The target was a TIR domain-containing protein from a flowering plant: MHRSLSMNIRSRFLSHQMISEVNQVVRNGVILDPCDVFINHRSLDTKTTVAAPLYDHLRRHGFHPFLDNKTMKPGDKLFDKINRAILECKIGLAVMSPRYCDSYFCLHELALLMECKKKVIPIFVDIKPSQLRVINNKKWTLEDQRRFKLAIEEAKYTVGLTFNSLQGNFSGIVTSASDIIIESLIEFEDEEAQMHQYSYLPIS

The starting binder was a 116-residue nanobody, numbered sequentially rather than by an antibody scheme: QLQLVESGGGLVQAGGSMRLSCAASGTLSIYPMGWHRQAPGKQRELVAVILASITVYDDSVKGRFTISRDNTKNTVYLQMNSLKVEDTAVYYCAASVNRGLRPLYWGQGTQVTVSS

Modelled complex:
Amino acid sequence: MHRSLSMNIRSRFLSHQMISEVNQVVRNGVILDPCDVFINHRSLDTKTTVAAPLYDHLRRHGFHPFLDNKTMKPGDKLFDKINRAILECKIGLAVMSPRYCDSYFCLHELALLMECKKKVIPIFVDIKPSQLRVINNKKWTLEDQRRFKLAIEEAKYTVGLTFNSLQGNFSGIVTSASDIIIESLIEFEDEEAQMHQYSYLPIS
Amino acid sequence: QLQLVESGGGLVQAGGSMRLSCAASGTLSIYPMGWHRQAPGKQRELVAVILASITVYDDSVKGRFTISRDNTKNTVYLQMNSLKVEDTAVYYCAASVNRGLRPLYWGQGTQVTVSS
């Protein structure tokens, strides 16, 4: 049942993505580098165990993830590429781990994703949502500290995946994350089509 | 249905400055917003996009153009400085909704002409 659902969902997405890409080229006249998923992670904790394997898995299945050490090329300006990737992505994937909240870049990227109203799917690796806490850091501006605390609070209230690296099935978490990503991308495309039909959307 | 209204275009001498405005009607949560331009005989190209605190510019205008947004007025601005003849184009305000940078809504456009 789980395998059958996952294969069906992927087949639906590939058909949907092909139609969307053709429409973008025809309507826009501009070909852009696609970015479906922005992968936000703490390299010290999860680069080789979760983030890079997930990136490779998504690439093999036809998705266009962004992961800074896999997508960026020598000579790229770091903030320009990250900013563009966040702006272009349809969803964000936050791989949250014990040292995640110590990283300015992790928190900055999460805050940008939330401020841009991107759907963010958290994966809690060896940490519970209740353990995520932004501690005041005098090296950071007061505005950034406030932004980071808001972003972490929003992530804590978001339903996500959990993974215990000592007891968990790594291939299971990659498959589960992929299925959720596919469903979220289909929803993204459907929501845009429906918004095209309406004059106004309610505020709240 | 979202409506976009541009203002501020016209004729300007090379080296001069001009500010375009784009007011949006409808929902207050329109994202991302920006400017595209189409020169005679050319394809429409992205100039600048703003979403939250993120701004992205085409390389040809970086350092000369500044995009900004006033969420209380639901208005996006494009400040164009050090204008060149090759900046001559029809400038379109655009809004993209949850599909990356692909615009869903367009204004009617405003002509910017830079004379030497």
């Amino acid at each position: 049942m789980h395998r059958s659902l996952s294969m069906n969902i992927r087949s639906r997405f590939l058909s949907h993505q092909m139609i969307s890409e053709v429409n973008q080229v025809v309507r826009n006249g501009v070909i852009l580098d696609p970015c479906d998923v922005f992968i936000n992670h703490r390299s010290l904790d999860t680069k080789t165990t979760v983030a890079a394997p997930l990136y490779d898995h998504l690439r093999r299945h036809g998705f266009h993830p962004f992961l800074d050490n896999k997508t960026m090329k020598p000579g790229d300006k770091l903030f320009d590429k990250i900013n563009r990737a966040i702006l272009e992505c349809k969803i964000g994937l936050a791989v949250m781990s014990p040292r995640y909240c110590d990283s300015y870049f992790c928190l900055h990227e999460l805050a940008l994703l939330m401020e841009c109203k991107k759907k963010v799917i958290p994966i809690f690796v060896d940490i519970k949502p209740s353990q995520l806490r932004v501690i005041n850091n005098k090296k950071w501006t007061l505005e950034d500290q406030r932004r980071f605390k808001l972003a972490i609070e929003e992530a804590k209230y978001t339903v996500g995946l959990t993974f215990n690296s000592l007891q968990g099935n790594f291939s299971g978490i990659v498959t589960s994350a992929s299925d959720i990503i596919i469903e979220s991308l289909i929803e993204f495309e459907d929501e845009e089509a429906q918004m095209h039909q309406y004059s106004y959307l309610p505020i709240s | 249905q979202l409506q976009l209204v541009e203002s501020g275009g016209g004729l300007v001498q090379a080296g001069g400055s001009m500010r375009l405005s784009c007011a949006a009607s409808g929902t207050l949560s329109i994202y991302p917003m920006g400017w595209h331009r189409q020169a005679p005989g050319k394809q429409r190209e992205l100039v600048a996009v703003i979403l939250a605190s993120i701004t992205v510019y085409d390389d040809s205008v970086k350092g000369r153009f500044t995009i900004s947004r006033d969420n209380t007025k639901n208005t996006v601005y494009l400040q164009m400085n050090s204008l060149k003849v090759e900046d001559t184009a029809v400038y379109y305000c655009a809004a993209s909704v949850n599909r990356g940078l692909r615009p869903l809504y367009w204004g009617q456009g405003t002509q910017v002409t830079v004379s030497s």

The site was largely helical. It combined hydrophobic target residues, including Leu87, Leu112, Cys116 and Phe188, with charged ones such as Glu88, Glu115, Lys117 and Glu192. All structures and binding effects described here were computed, not measured in a laboratory.

## Design 1

Swapping in Val56Asp in CDR2 and Tyr105Val in CDR3 gave a weaker predicted binder than the start, which remained the current lead. Neither molecule could be placed reliably on the target, so contacts offered no explanation.

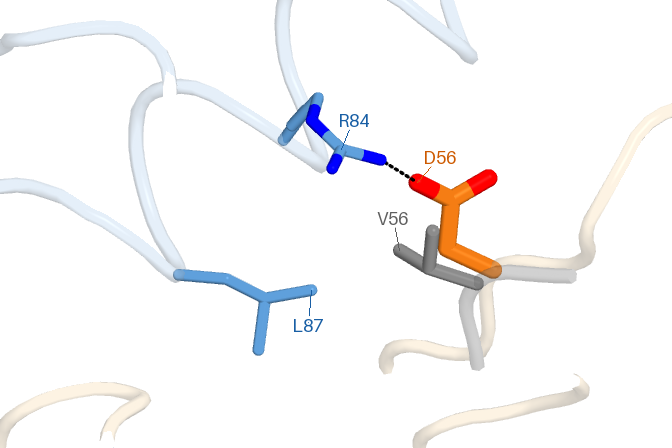
Val56Asp near target Arg84 and Leu87, with the old side chain gray, the new one orange and target residues blue. Only one of the repeated predictions is pictured each time, with dashes for its possible hydrogen bonds; the text counts only contacts that most of the models share.

## Design 2

The predicted effect of Asn98Gly, Leu101Pro and Arg102Glu was reduced target engagement. These replacements altered backbone flexibility and reversed a charge in CDR3, but the binding geometry remained uncertain.

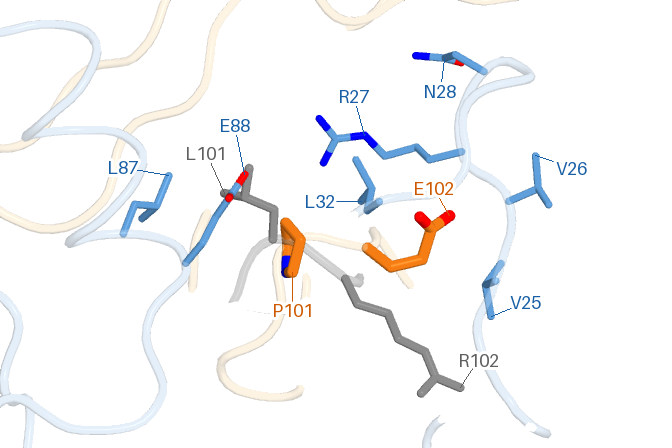
Arg102Glu and Leu101Pro near target Arg27, Leu32, Leu87 and Glu88.

## Design 3

When Ile54Leu in CDR2 and Leu101Pro in CDR3 were introduced, predicted binding declined. Proline may have constrained the loop unfavorably, although no dependable pose supported that inference.

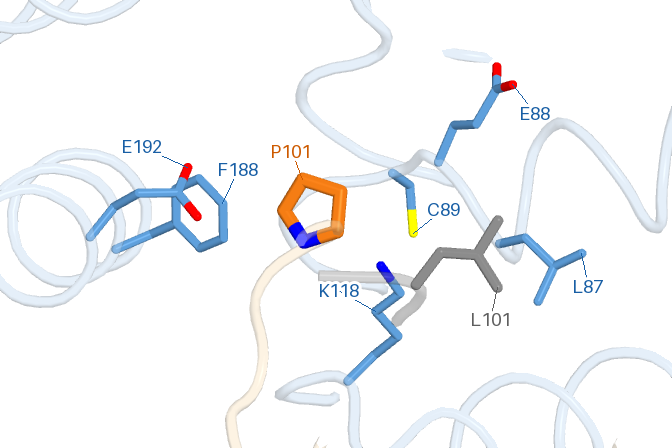
Leu101Pro near target Leu87, Glu88 and Phe188, with the old binder overlaid on the new pose.

## Design 4

With Ala52His in CDR2 and Gly100Asn and Leu101Met in CDR3, the nanobody was expected to bind less tightly. Its placement was again unresolved, leaving the cause unknown.

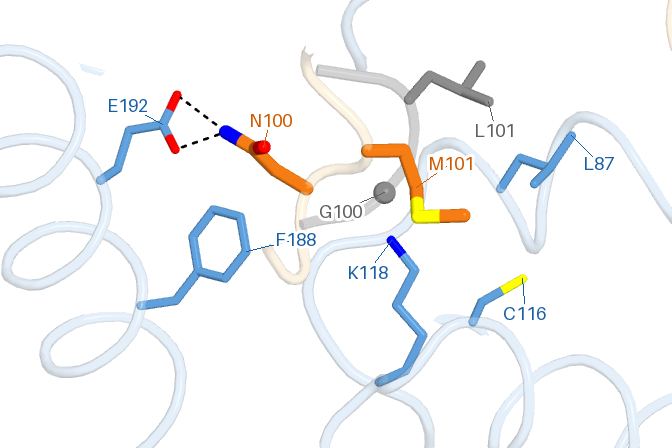
Leu101Met and Gly100Asn near target Leu87, Phe188 and Glu192, with the old binder overlaid.

## Design 5

The variant carrying Leu51Tyr and Arg102Leu was predicted to be far better able to bind, and became the current lead. A defined pose emerged: Tyr51 in CDR2 rested against target Leu87 and Cys116, while Leu102 in CDR3 lay against target Arg27, Glu192 and His196. The aromatic ring plausibly suited the hydrophobic patch, and removing a positive charge near target Arg27 may also have helped.

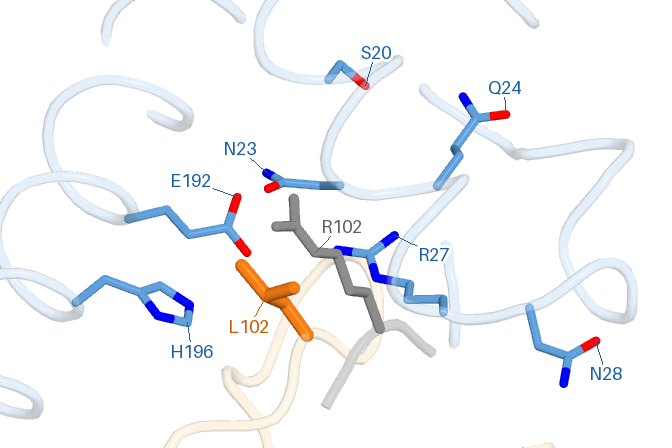
Arg102Leu near target Arg27, Glu192 and His196.

## Design 6

Leu102Gln and Tyr105Asn appeared to impair modelled binding greatly. Gln102 gave up leucine's contacts, instead touching target Gln24 and hydrogen-bonding to the backbone of target Asn23. Asn105 lost tyrosine's glancing contact with target Ser199, and binder Val56 left target Leu87. New hydrogen bonds apparently could not repay the lost packing.

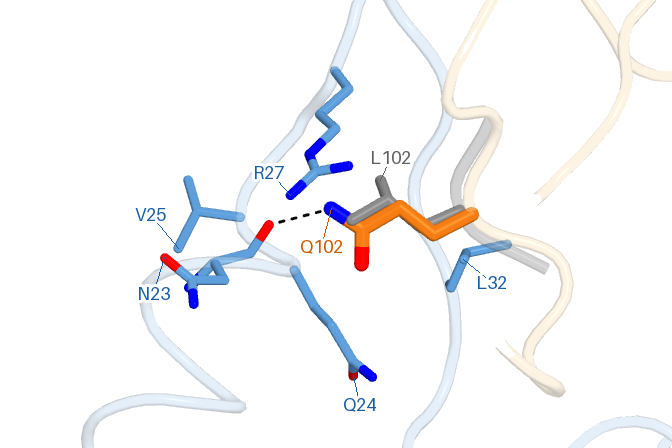
Leu102Gln near target Asn23, Gln24 and Arg27, with the old binder overlaid.

## Design 7

Swapping in Val49Arg in CDR2 and Arg99His in CDR3 produced a far weaker predicted binder. Val49 had only grazed target Leu87, whereas arginine packed there and formed a salt bridge with target Glu88. However, the pose moved, position 99 exchanged target Lys90 and Phe188 for Lys117 and Lys118, and binder Leu102 left target Arg27. The rearrangement may have outweighed the new charge pair.

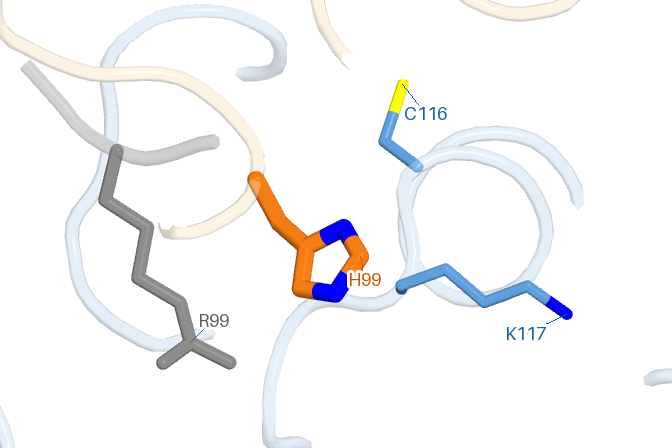
Arg99His near target Cys116 and Lys117, with the old binder overlaid.

## Design 8

The computed effect of Ile30Asp, Asn98Ala and Gly100Ser was improved engagement, and all three entered the current lead. In a shifted pose, Ala98 lay against target Lys117, replacing hydrogen bonds to target Cys116 and Lys118. Where glycine had made only marginal contact, Ser100 met target Phe188 and hydrogen-bonded to target Glu192, a plausible source of the gain. Position 30, in CDR1, made no persistent contact before or after.

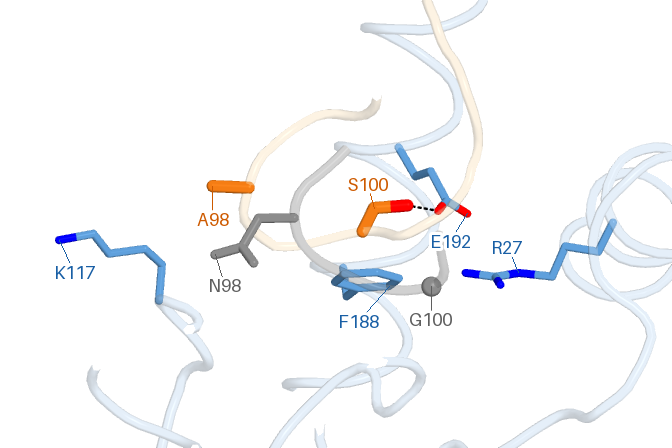
Gly100Ser and Asn98Ala near target Lys117, Phe188 and Glu192, with the old binder overlaid.

## Design 9

When Ile54Leu and Leu102Asn were introduced, predicted binding declined. Leu54 kept isoleucine's contacts with target Asn83, Leu87 and Leu112 and added Cys116. Asn102 hydrogen-bonded to target Gln24 and Glu192 but surrendered packing against target Val26, Arg27 and His196. That trade may have been costly, although the replacements were not tested separately.

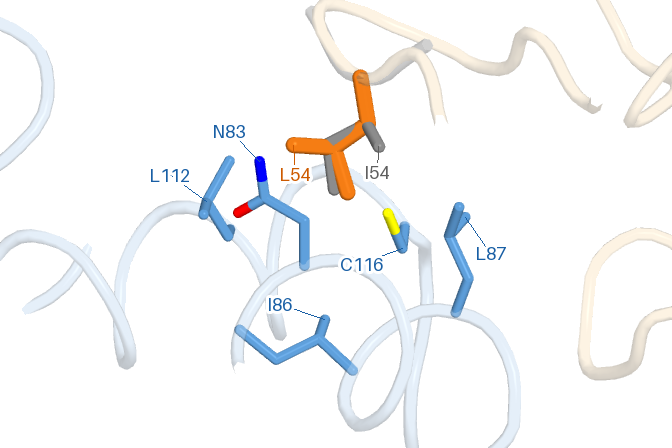
Ile54Leu near target Asn83, Leu87, Leu112 and Cys116.

## Design 10

With Tyr51Leu and Leu101Trp, the nanobody was expected to bind about as tightly as the current lead, which was retained. Leu51 still touched target Leu87 and Cys116. Trp101 lost leucine's contacts with target Ile31 and Glu88 but added a backbone-to-backbone hydrogen bond with target Leu87. As the pose moved, binder Asp30 gained a salt bridge to target Lys117 and binder Arg99 lost one to target Glu191. Gains and losses seemingly balanced.

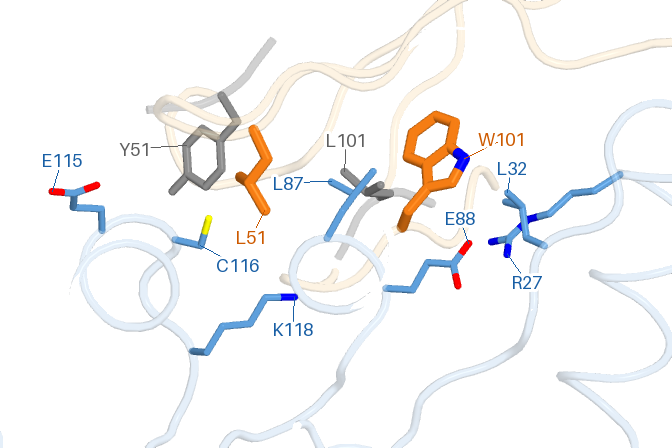
Leu101Trp and Tyr51Leu near target Leu87, Glu88 and Cys116.

## Design 11

The variant combining Leu101Trp and Leu102Asn was predicted to be better able to bind, and became the current lead. Trp101 again bonded to the backbone of target Leu87, this time keeping contact with target Glu88. Asn102 exchanged leucine's packing for contact with target Leu32 and a hydrogen bond to target Glu192. In the adjusted pose, binder Tyr51 also hydrogen-bonded to the backbone of target Cys116. Neither replacement had brought a gain in its earlier pairing, suggesting that the accompanying residues mattered.

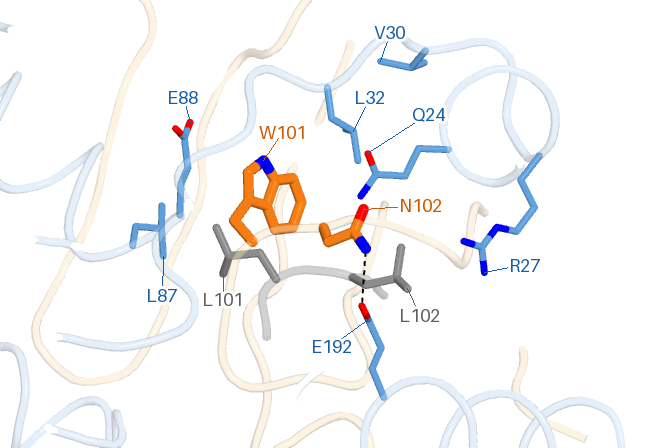
Leu102Asn and Leu101Trp near target Leu32, Leu87, Glu88 and Glu192.

## Design 12

Ala52Asn in CDR2 and Leu104Gln in CDR3 appeared to impair modelled binding. Asn52 stayed against target Cys116 and added a hydrogen bond to the backbone of target Glu115. Gln104 kept contact with target His196, left Arg27 and hydrogen-bonded to Glu192, while binder Asn102 lost its own bond to that glutamate. The two amides may have competed for one partner.

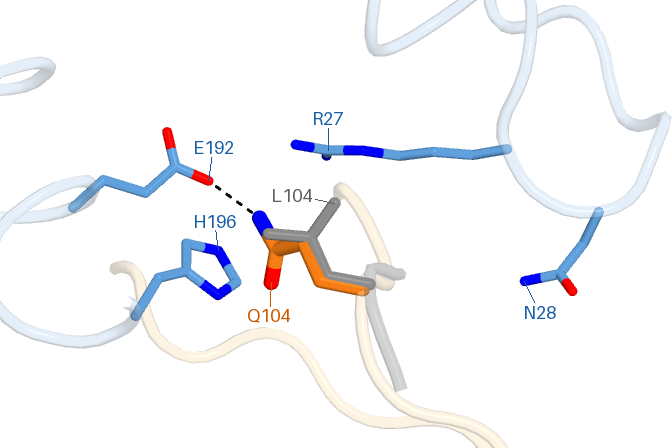
Leu104Gln near target Arg27, Glu192 and His196.

## Design 13

Swapping in Val49Lys and Trp101Pro gave a weaker predicted binder. Lys49 remained against target Leu87 and added a salt bridge to target Glu88. Pro101 touched target Glu88 and Phe188 but lost both packing and backbone bonding with target Leu87, and the pose shifted. Proline lacks a backbone NH and an aromatic ring, which could explain those losses.

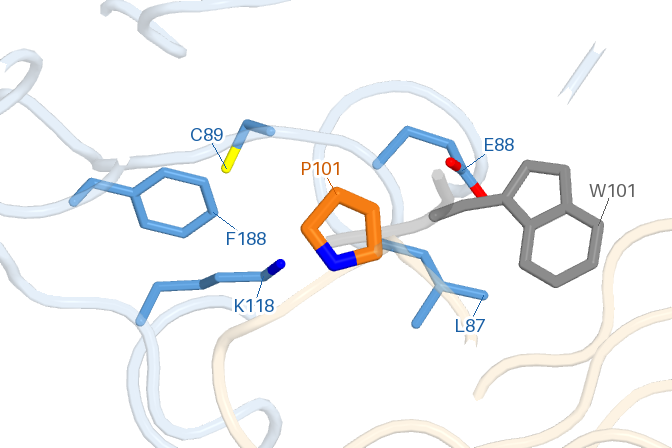
Trp101Pro near target Leu87, Glu88 and Phe188.

## Design 14

The predicted effect of Trp101Ile and Leu104Asn was sharply reduced engagement. In an altered pose, Ile101 still touched target Leu87 and Glu88 but lacked the backbone hydrogen bond. Asn104 bonded through its backbone to target Ser199, abandoning leucine's packing against target Arg27, Glu192 and His196. As in design 12, an amide seemed a poor substitute for leucine's nonpolar surface here.

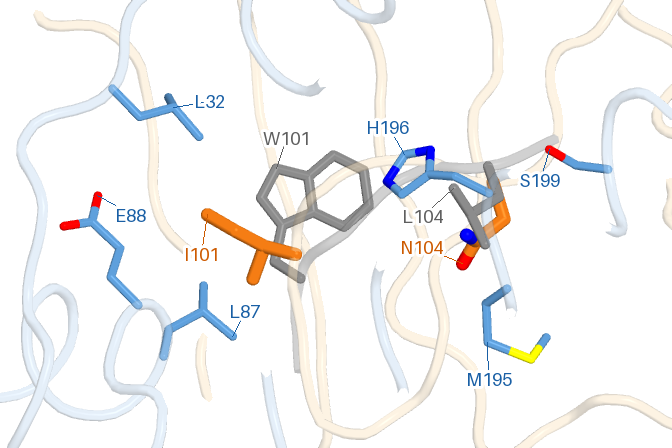
Leu104Asn and Trp101Ile near target Leu87, His196 and Ser199, with the old binder overlaid.

## Design 15

When Tyr51Ile and Asn102Lys were introduced, computed binding fell steeply. Ile51 retained target Leu87 but lost both packing and hydrogen bonding with target Cys116. Lys102 replaced asparagine's contacts with salt bridges to target Glu189 and Glu192, yet also approached target Lys90. Repulsion there may have compounded the loss of tyrosine.

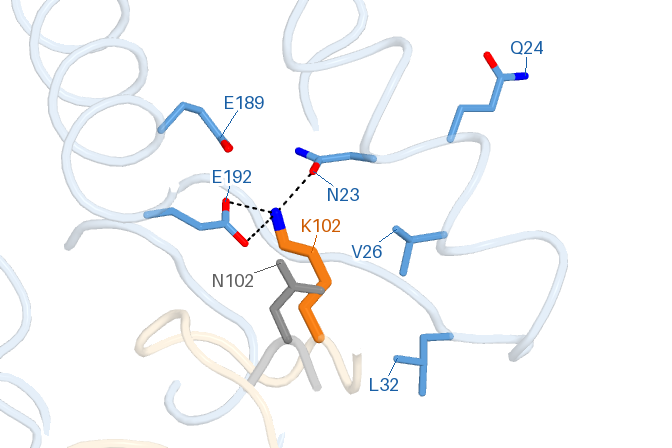
Asn102Lys near target Leu32, Glu189 and Glu192.

## Design 16

With Val49Thr and Ser53Lys, both in CDR2, the nanobody was expected to bind far less tightly. Thr49 preserved valine's contact with target Leu87. Lys53 lost serine's hydrogen bond to target Glu115, instead forming a salt bridge with target Glu143 and touching target Arg147. The pose shifted, perhaps to accommodate the longer side chain, although threonine's added polarity could also have contributed to the decline.

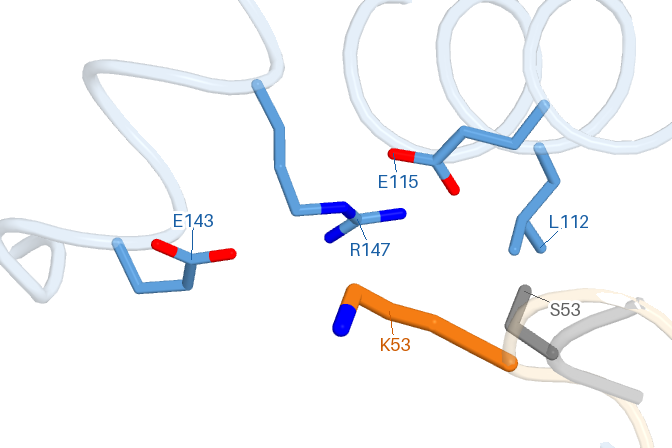
Ser53Lys near target Glu115, Glu143 and Arg147.

## The final design

Design 11 was the best overall, with far stronger predicted binding than the start. It carried Ile30Asp, Leu51Tyr, Asn98Ala, Gly100Ser, Leu101Trp and Arg102Asn.

Its sequence was: QLQLVESGGGLVQAGGSMRLSCAASGTLSDYPMGWHRQAPGKQRELVAVIYASITVYDDSVKGRFTISRDNTKNTVYLQMNSLKVEDTAVYYCAASVARSWNPLYWGQGTQVTVSS

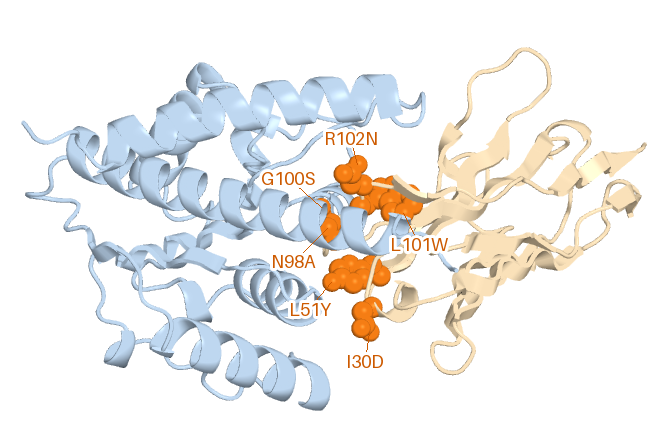
The final complex, with the target pale blue, the binder pale orange and side chains that differ from the start as orange spheres.

The predictions favored hydrophobic coverage of the target patch around Leu87 and Cys116, supplied by binder Val49, Tyr51, Ile54, Val56 and Trp101. Tyr51 and Trp101 combined packing with hydrogen bonds to the target backbone, although leucine at 51 was tolerated in one pairing. Near target Arg27, Glu192 and His196, the preference was for leucine at binder position 104, and also at 102 until asparagine was paired with Trp101. Small side chains suited binder positions 52, 53, 98 and 100.

The predictions disfavored designs with proline at binder position 101, amides at 104, or long positive side chains at 49, 53 or 102, even when these formed salt bridges. Because replacements always came in groups, the individual preferences remained inferences. Across the series, an added polar contact seldom appeared to compensate for disturbed packing.